Designing a nanobody against a polyketide cyclase

How does a binder recognize a surface made largely of isoleucine, leucine, proline and glycine? Such residues have no charges to pair with, and only their backbones can form hydrogen bonds. That is the problem posed by this site, a stretch of helix and its neighboring loops on a polyketide cyclase from an unclassified Oleiphilus. All structures and binding effects here are computed predictions, not experimental findings.

Target sequence: MSVNTIKMKQIFNAPVSEVFATLSDHNTFGKICGINMSRVVDGADGANGLGSVREIKIGILPGFEETITEFKPDEFIQYKITKGSPIKNHVGELRFSEEGGATTLDYTIELESKIPLTTSIISKGLEQGISKGLQKYAQSL

Starting nanobody: QVQLVESGGGLVQAGGSLRLSCAASGSISSAFLTGWYRQAPGKQRELVAAILSNGFIEYADSVKGRFTLSRDNAKNTVYLQMNSLKPEDTAVYYCNVWVWDSYWGQGTQVTVSS

Predicted starting complex, target first:
Amino acid sequence: MSVNTIKMKQIFNAPVSEVFATLSDHNTFGKICGINMSRVVDGADGANGLGSVREIKIGILPGFEETITEFKPDEFIQYKITKGSPIKNHVGELRFSEEGGATTLDYTIELESKIPLTTSIISKGLEQGISKGLQKYAQSL
Amino acid sequence: QVQLVESGGGLVQAGGSLRLSCAASGSISSAFLTGWYRQAPGKQRELVAAILSNGFIEYADSVKGRFTLSRDNAKNTVYLQMNSLKPEDTAVYYCNVWVWDSYWGQGTQVTVSS
Repeated sequence: MSVNTIKMKQIFNAPVSEVFATLSDHNTFGKICGINMSRVVDGADGANGLGSVREIKIGILPGFEETITEFKPDEFIQYKITKGSPIKNHVGELRFSEEGGATTLDYTIELESKIPLTTSIISKGLEQGISKGLQKYAQSL
Repeated sequence: QVQLVESGGGLVQAGGSLRLSCAASGSISSAFLTGWYRQAPGKQRELVAAILSNGFIEYADSVKGRFTLSRDNAKNTVYLQMNSLKPEDTAVYYCNVWVWDSYWGQGTQVTVSS
């Protein structure tokens, strides 16, 4: 398979406005997911909004970058890799909904590795790290 | 540019053990992925084991429980401990490291006699 799709679903016992604010903040999102991530370019209509860019570092070397390509407050975030990555065709989408004061996140990631025979391990490693972080955040609410 | 040198291969009887080493000329602490591949004669190269930058490790089903991948960042070296070796493990083993681009060693031969 040339492209893998990761699908994650997490329920949070908190209003969508709180969950969206937390997960849309690039620095906070990185901490939750255990990823060395920081905002390096502010968005046009908000620091973490549309057109904002975050850098993912491995050690002290310059990392790769992800850009927010769609931003609908309390509803939806889309990001794509835009600089320097072992991954191609990487699109992440976070979809938020609220029912009864609780928030449901549907998070999908499409990716293909540039590194031979590694799309599966990269997908599993990313899913494991993100899911554990989201579960821990949900439990803290 | 990173140069990789594999060592530790050789001839071993079935049931025996070998430890492969892959020494890098530069830092591997920034590697997105470090892994071991193998290729037997007439077969396609396959991934044996890999470790991601976040510490996640995965093994091929055929080697789970017998092989252990580890990394020593201070020595810029990745290891593959191979226990309970079988004739089916006979192959050239290659180290691969990804830091902005993919780097490969020249390979080390592992031969397991029955």

Residues are numbered sequentially along each chain, not by an antibody scheme. Mutations are always in the binder, and each mutant is made from and compared with the reference, the best design so far.

The binder's Phe32, in CDR1, rests against the target's Ile58, Pro86, Ile87, Ile115 and Ile122, while Trp98, in CDR3, meets the target's Ser85, Pro86 and Ile115. What are Phe32Val and Trp98Val together likely to do to binding?

Prediction: They likely diminish it greatly, and no reliable complex emerges. Valine is nonpolar but probably too short to replace these rings, though the loss cannot be assigned to either mutation.

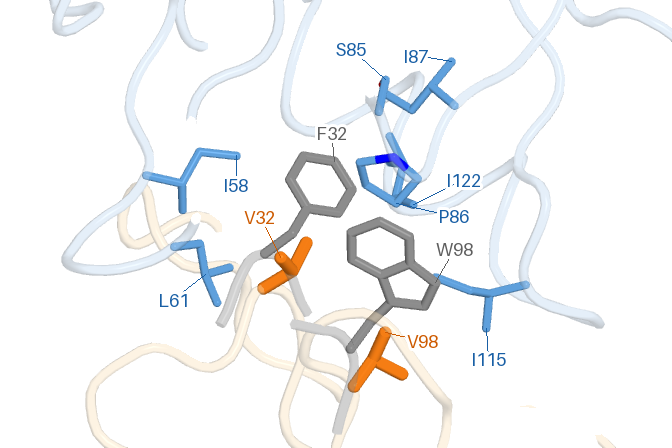
Phe32Val and Trp98Val near the target's Ile58, Pro86 and Ile115, with old side chains gray, new ones orange and target residues blue. The close-ups each come from a single predicted structure, whose polar contacts are dashed; some don't hold up in repeat predictions, and the text doesn't count them.

Phe56, in the binder's CDR2, lies along the target's helix at Ile121, Lys124, Gly125 and Gln128. Were the binder to carry Phe56Asp, how would it fare?

Prediction: Likely far worse than the reference, with no dependable placement on the target. Aspartate might pair with that lysine, but it presumably cannot cover the helix as a flat ring does.

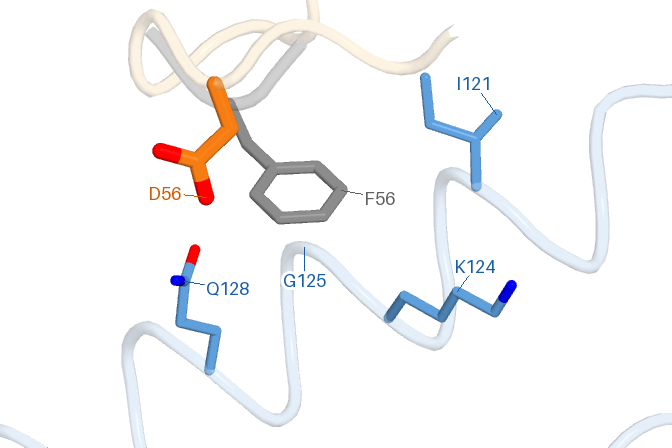
Phe56Asp, laid onto the earlier design's pose, beside the target's Ile121, Lys124, Gly125 and Gln128.

The binder's Ala31 grazes the target's Ile58, and Leu52, in CDR2, presses against the target's Ile121 and Ile122. True or false: Ala31Gly with Leu52Phe would boost affinity.

Prediction: False; modelled affinity drops sharply and the binding mode is uncertain. Glycine may loosen CDR1, or the rigid ring may crowd the helix.

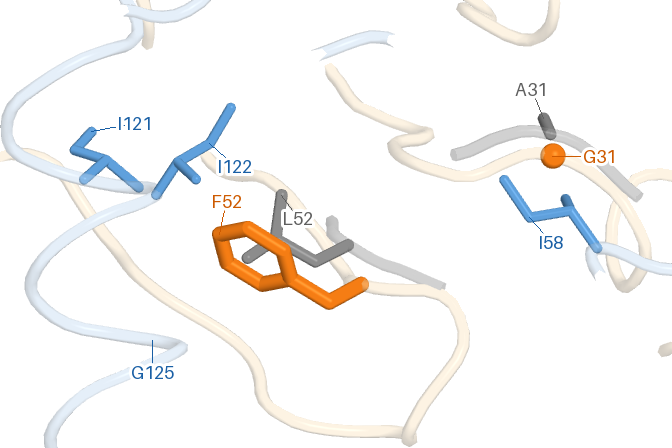
Leu52Phe and Ala31Gly with the target's Ile58, Ile121, Ile122 and Gly125.

Ala31Gln and Phe32Gln replace the binder's light touch on the target's Ile58 and the ring nestled among the target's isoleucines. Is this mutant predicted to bind more strongly?

Prediction: No, it appears to bind far more weakly, and finds no convincing position. Burying a polar amide at position 32 is a plausible cause, although Gln31 may contribute.

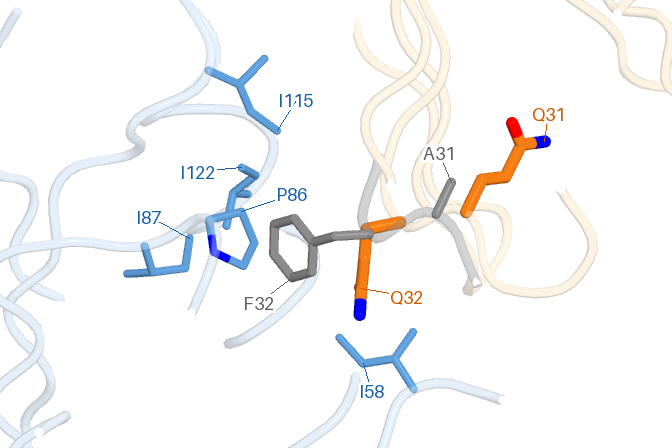
Phe32Gln and Ala31Gln with the target's Ile58, Pro86, Ile87, Ile115 and Ile122.

Consider the binder's Leu52 again, against the target's Ile121 and Ile122. What is Leu52Met likely to do to binding?

Prediction: It likely enhances it, and this mutant becomes the reference. Methionine keeps both contacts and reaches the target's Gly125, while the binder's Trp100 loses the target's Gly63. A longer, unbranched chain probably settles more closely into the space over the glycine.

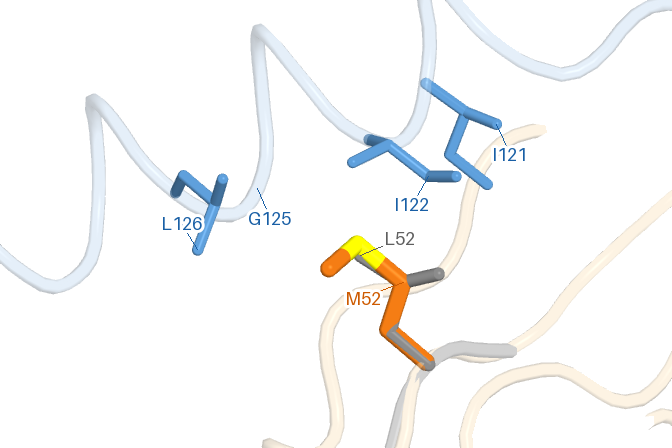
Leu52Met with the target's Ile121, Ile122, Gly125 and Leu126.

The binder's Trp100, in CDR3, now leans on the target's Pro62. How would a binder carrying Trp100Arg fare?

Prediction: Likely better than the reference, so Arg100 is carried forward with Met52. Arginine only brushes the target's Leu61 and Pro62, which does not explain the gain. Perhaps this edge position suits a side chain that is comfortable in water.

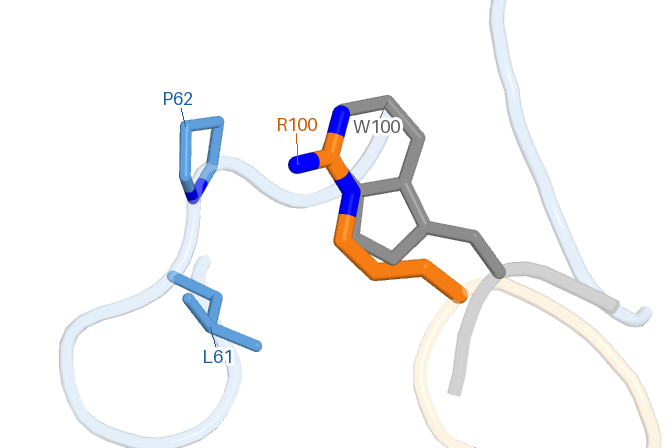
Trp100Arg beside the target's Leu61 and Pro62.

The binder's Met52 covers the target's Ile121, Ile122 and Gly125. True or false: Met52Asn would boost affinity.

Prediction: False; computed affinity falls steeply, leaving no trustworthy complex. Asparagine is short and polar, whereas this patch seems to need the nonpolar reach that leucine and methionine supply.

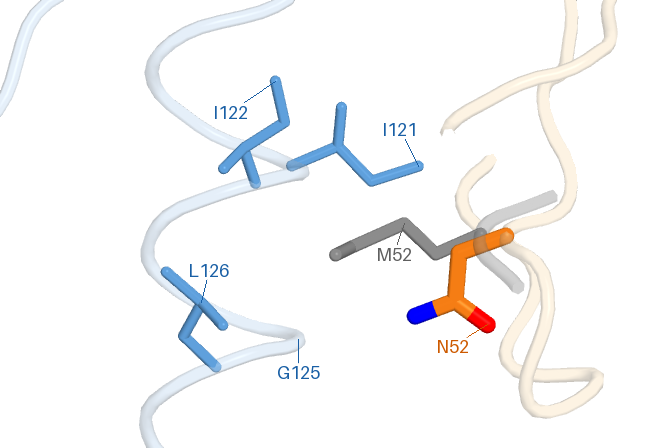
Met52Asn, laid onto the earlier design's pose, with the target's Ile121, Ile122, Gly125 and Leu126.

Phe32Trp and Phe56Tyr enlarge two binder rings, one among the target's isoleucines and Pro86, the other along its helix. Is this mutant predicted to bind more strongly?

Prediction: No, it appears to bind more weakly. Tyr56 keeps the same partners, whereas Trp32 gains the target's Phe64 but loses Ile115 and Ile122. The binder's Tyr37 also stops nestling against the target's Pro116. A poor fit for tryptophan is plausible, but the tyrosine may share the cost.

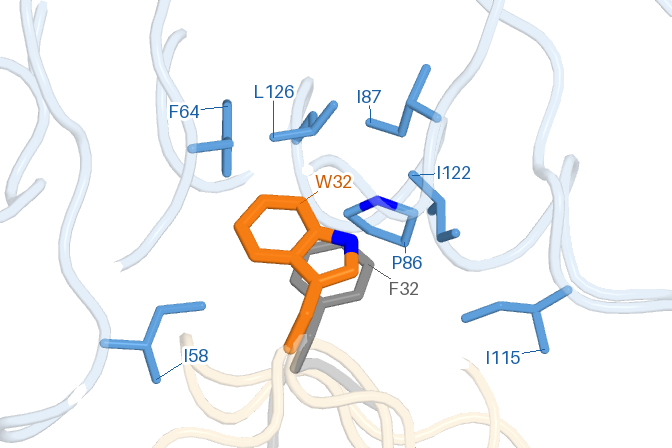
Phe32Trp with the target's Ile58, Phe64, Pro86, Ile87, Ile115 and Ile122.

The binder's Phe32 bridges the target's loop residues Ile58, Pro86, Ile87 and Ile115 to the helical Ile122. What is Phe32Met alone likely to do to binding?

Prediction: It likely diminishes it greatly. Methionine loses Ile115 and Ile122, and the binder's Tyr37, Leu47 and Trp98 shed contacts too, though its Leu33 gains the target's Ile121. Being nonpolar seems insufficient here; the phenyl ring's shape probably seats the surrounding interface.

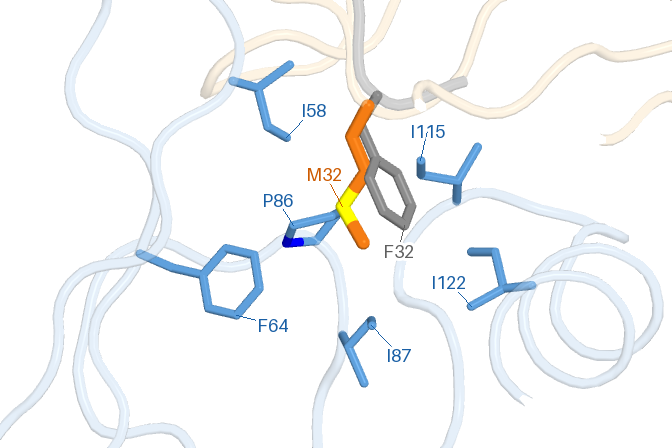
Phe32Met with the target's Ile58, Phe64, Pro86, Ile87, Ile115 and Ile122.

The binder's Ser29 has no steady target contact, while its Glu58 touches the target's Ile121 and Lys124, forming a salt bridge with the lysine. How would a binder carrying Ser29Asp and Glu58Asp fare?

Prediction: Likely better than the reference, and both mutations are kept. Asp29 skims the target's Ile58 and Gly59, and Asp58 retains the salt bridge and the Ile121 contact. A shorter acid may form the bridge with less loss of freedom, but either mutation could supply the gain.

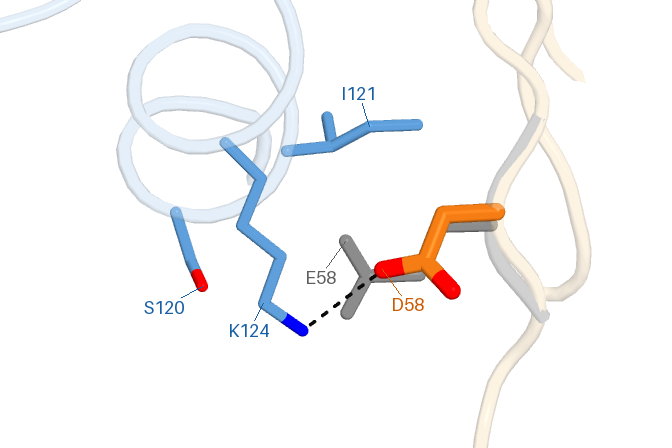
Glu58Asp with the target's Ser120, Ile121 and Lys124.

The binder's Ser30 hydrogen-bonds to the backbone of the target's Ile58 and touches Leu61, while its Ala31 just reaches that isoleucine. True or false: Ser30Lys with Ala31Pro would boost affinity.

Prediction: False; modelled affinity stays about level, and the reference stands. Lys30 lies against the target's Ile58 without the hydrogen bond, and Pro31 grazes it. The binder's Asp29 gains backbone hydrogen bonds to the target's Ile60 and Leu61, which may offset the loss.

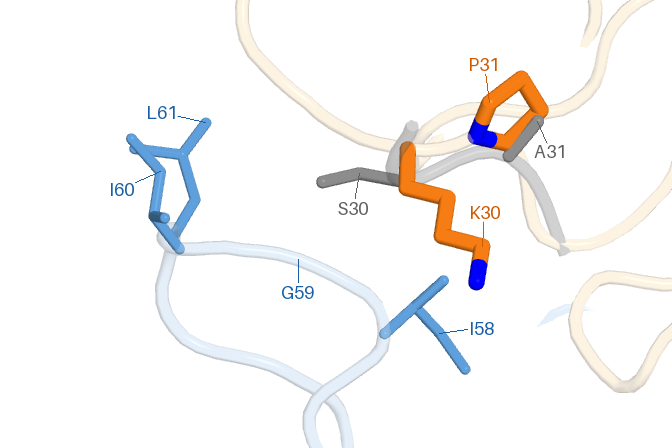
Ser30Lys and Ala31Pro beside the target's Ile58, Gly59, Ile60 and Leu61.

Ser30Lys alone replaces the same binder serine, bonded to the target's Ile58 backbone and touching Leu61. Is this mutant predicted to bind more strongly?

Prediction: No, it appears to bind more weakly. Lysine meets only the target's Gly59. Without Pro31, the binder's Asp29 gains no hydrogen bonds, so the serine's loss probably goes uncompensated.

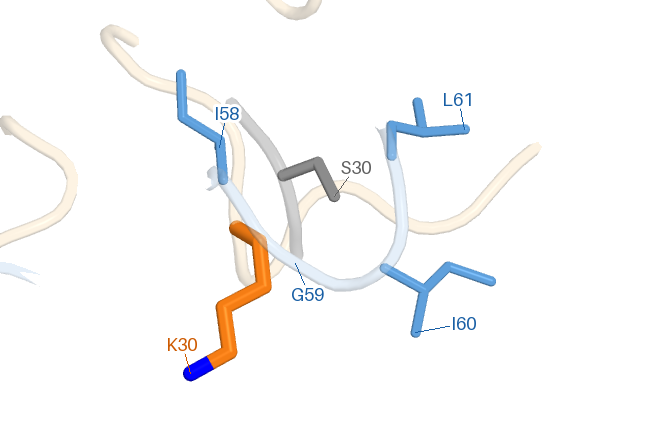
Ser30Lys beside the target's Ile58, Gly59, Ile60 and Leu61.

Now pair Ser30Lys, at that hydrogen-bonding serine, with Ile57Lys, at a CDR2 position lacking steady target contact. What are they likely to do to binding?

Prediction: They likely diminish it greatly. Lys30 meets the target's Gly59 and Ile60, and Lys57 glances off its Ile121. The binder's Arg100 settles on the target's Pro62, but Tyr37 loosens against Pro116. The drop exceeds that of Ser30Lys alone, so Lys57 probably adds a cost, perhaps from positive charge near the target's Lys124.

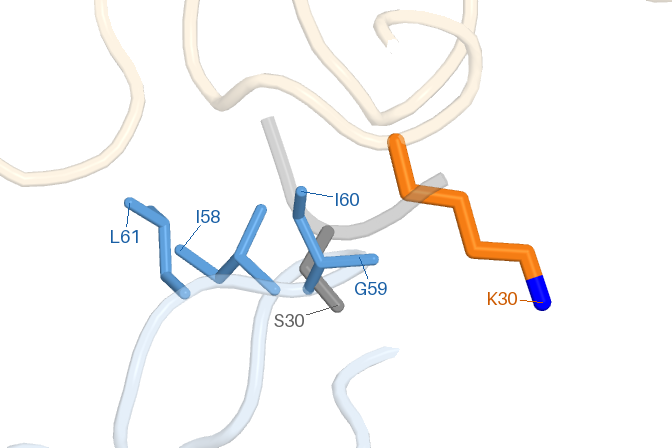
Ser30Lys in the double mutant, with the target's Ile58, Gly59, Ile60 and Leu61.

The binder's Ala31 has only its faint contact with the target's Ile58. How would a binder carrying just Ala31Pro fare?

Prediction: Likely on par with the reference, which is retained. Proline keeps the faint contact. The binder's Ser30 loses its hold, while Asp29 moves against the target's Gly59 and Ile60 and bonds to the Ile60 backbone. Proline seems to trade one attachment for another, which could explain why Ser30Lys is tolerated beside it.

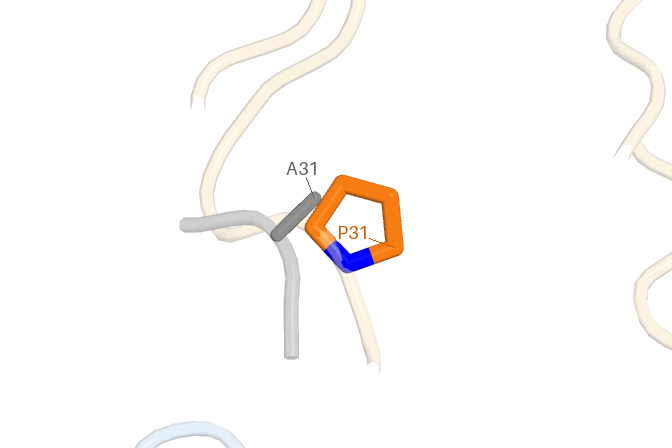
Ala31Pro, with no target residue close enough to be drawn.

Ser30Lys replaces the binder's link to the target's Ile58 backbone, and Trp98Phe shrinks the ring covering the target's Ser85, Pro86 and Ile115. True or false: together they would boost affinity.

Prediction: False; computed affinity drops sharply. Lys30 touches the target's Ile58 and Gly59, and Phe98 loses Ser85, although the binder's Arg100 gains contact and a backbone hydrogen bond with the target's Pro62. Since Ser30Lys alone costs less, tryptophan's broader ring probably matters.

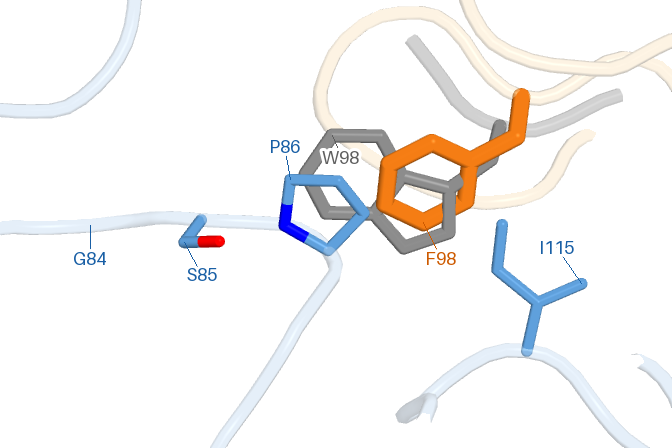
Trp98Phe with the target's Gly84, Ser85, Pro86 and Ile115.

The best design overall carries Ser29Asp, Leu52Met, Glu58Asp and Trp100Arg. It is predicted to bind far better than the starting nanobody, with a confidently modelled interface.

Final nanobody: QVQLVESGGGLVQAGGSLRLSCAASGSIDSAFLTGWYRQAPGKQRELVAAIMSNGFIDYADSVKGRFTLSRDNAKNTVYLQMNSLKPEDTAVYYCNVWVRDSYWGQGTQVTVSS

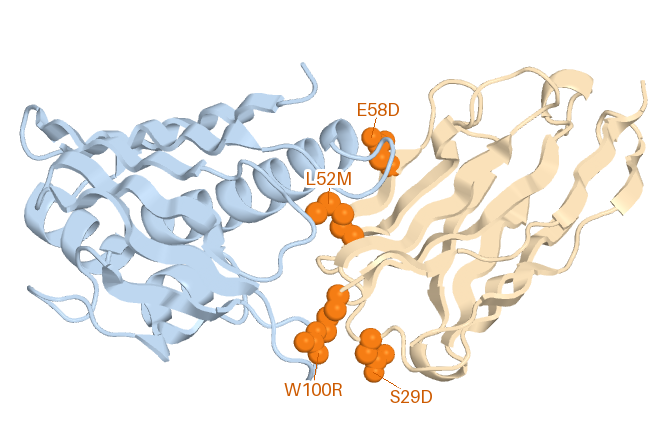
The whole final complex, with the target pale blue, the binder pale orange and side chains that differ from the start as orange spheres.

What, then, does this target want? The predictions favor a closely fitted nonpolar core on the binder: phenylalanine at 32 among the target's isoleucines, tryptophan at 98 over its Pro86 and Ile115, and flexible methionine at 52 beside an aromatic ring at 56 along its helix. The binder's Leu33, Tyr37, Leu47 and Trp104 extend this surface, though none is varied here.

Around the core, the predictions favor an acid at binder position 58 facing the target's Lys124, arginine over tryptophan at 100, and a hydrogen bond from CDR1 to the target's loop backbone, supplied by Ser30 or, alongside Pro31, by Asp29. They argue against short polar residues at 52 or 56, replacing Phe32, shrinking Trp98, lysine at 30 without Pro31 and, more tentatively, lysine at 57.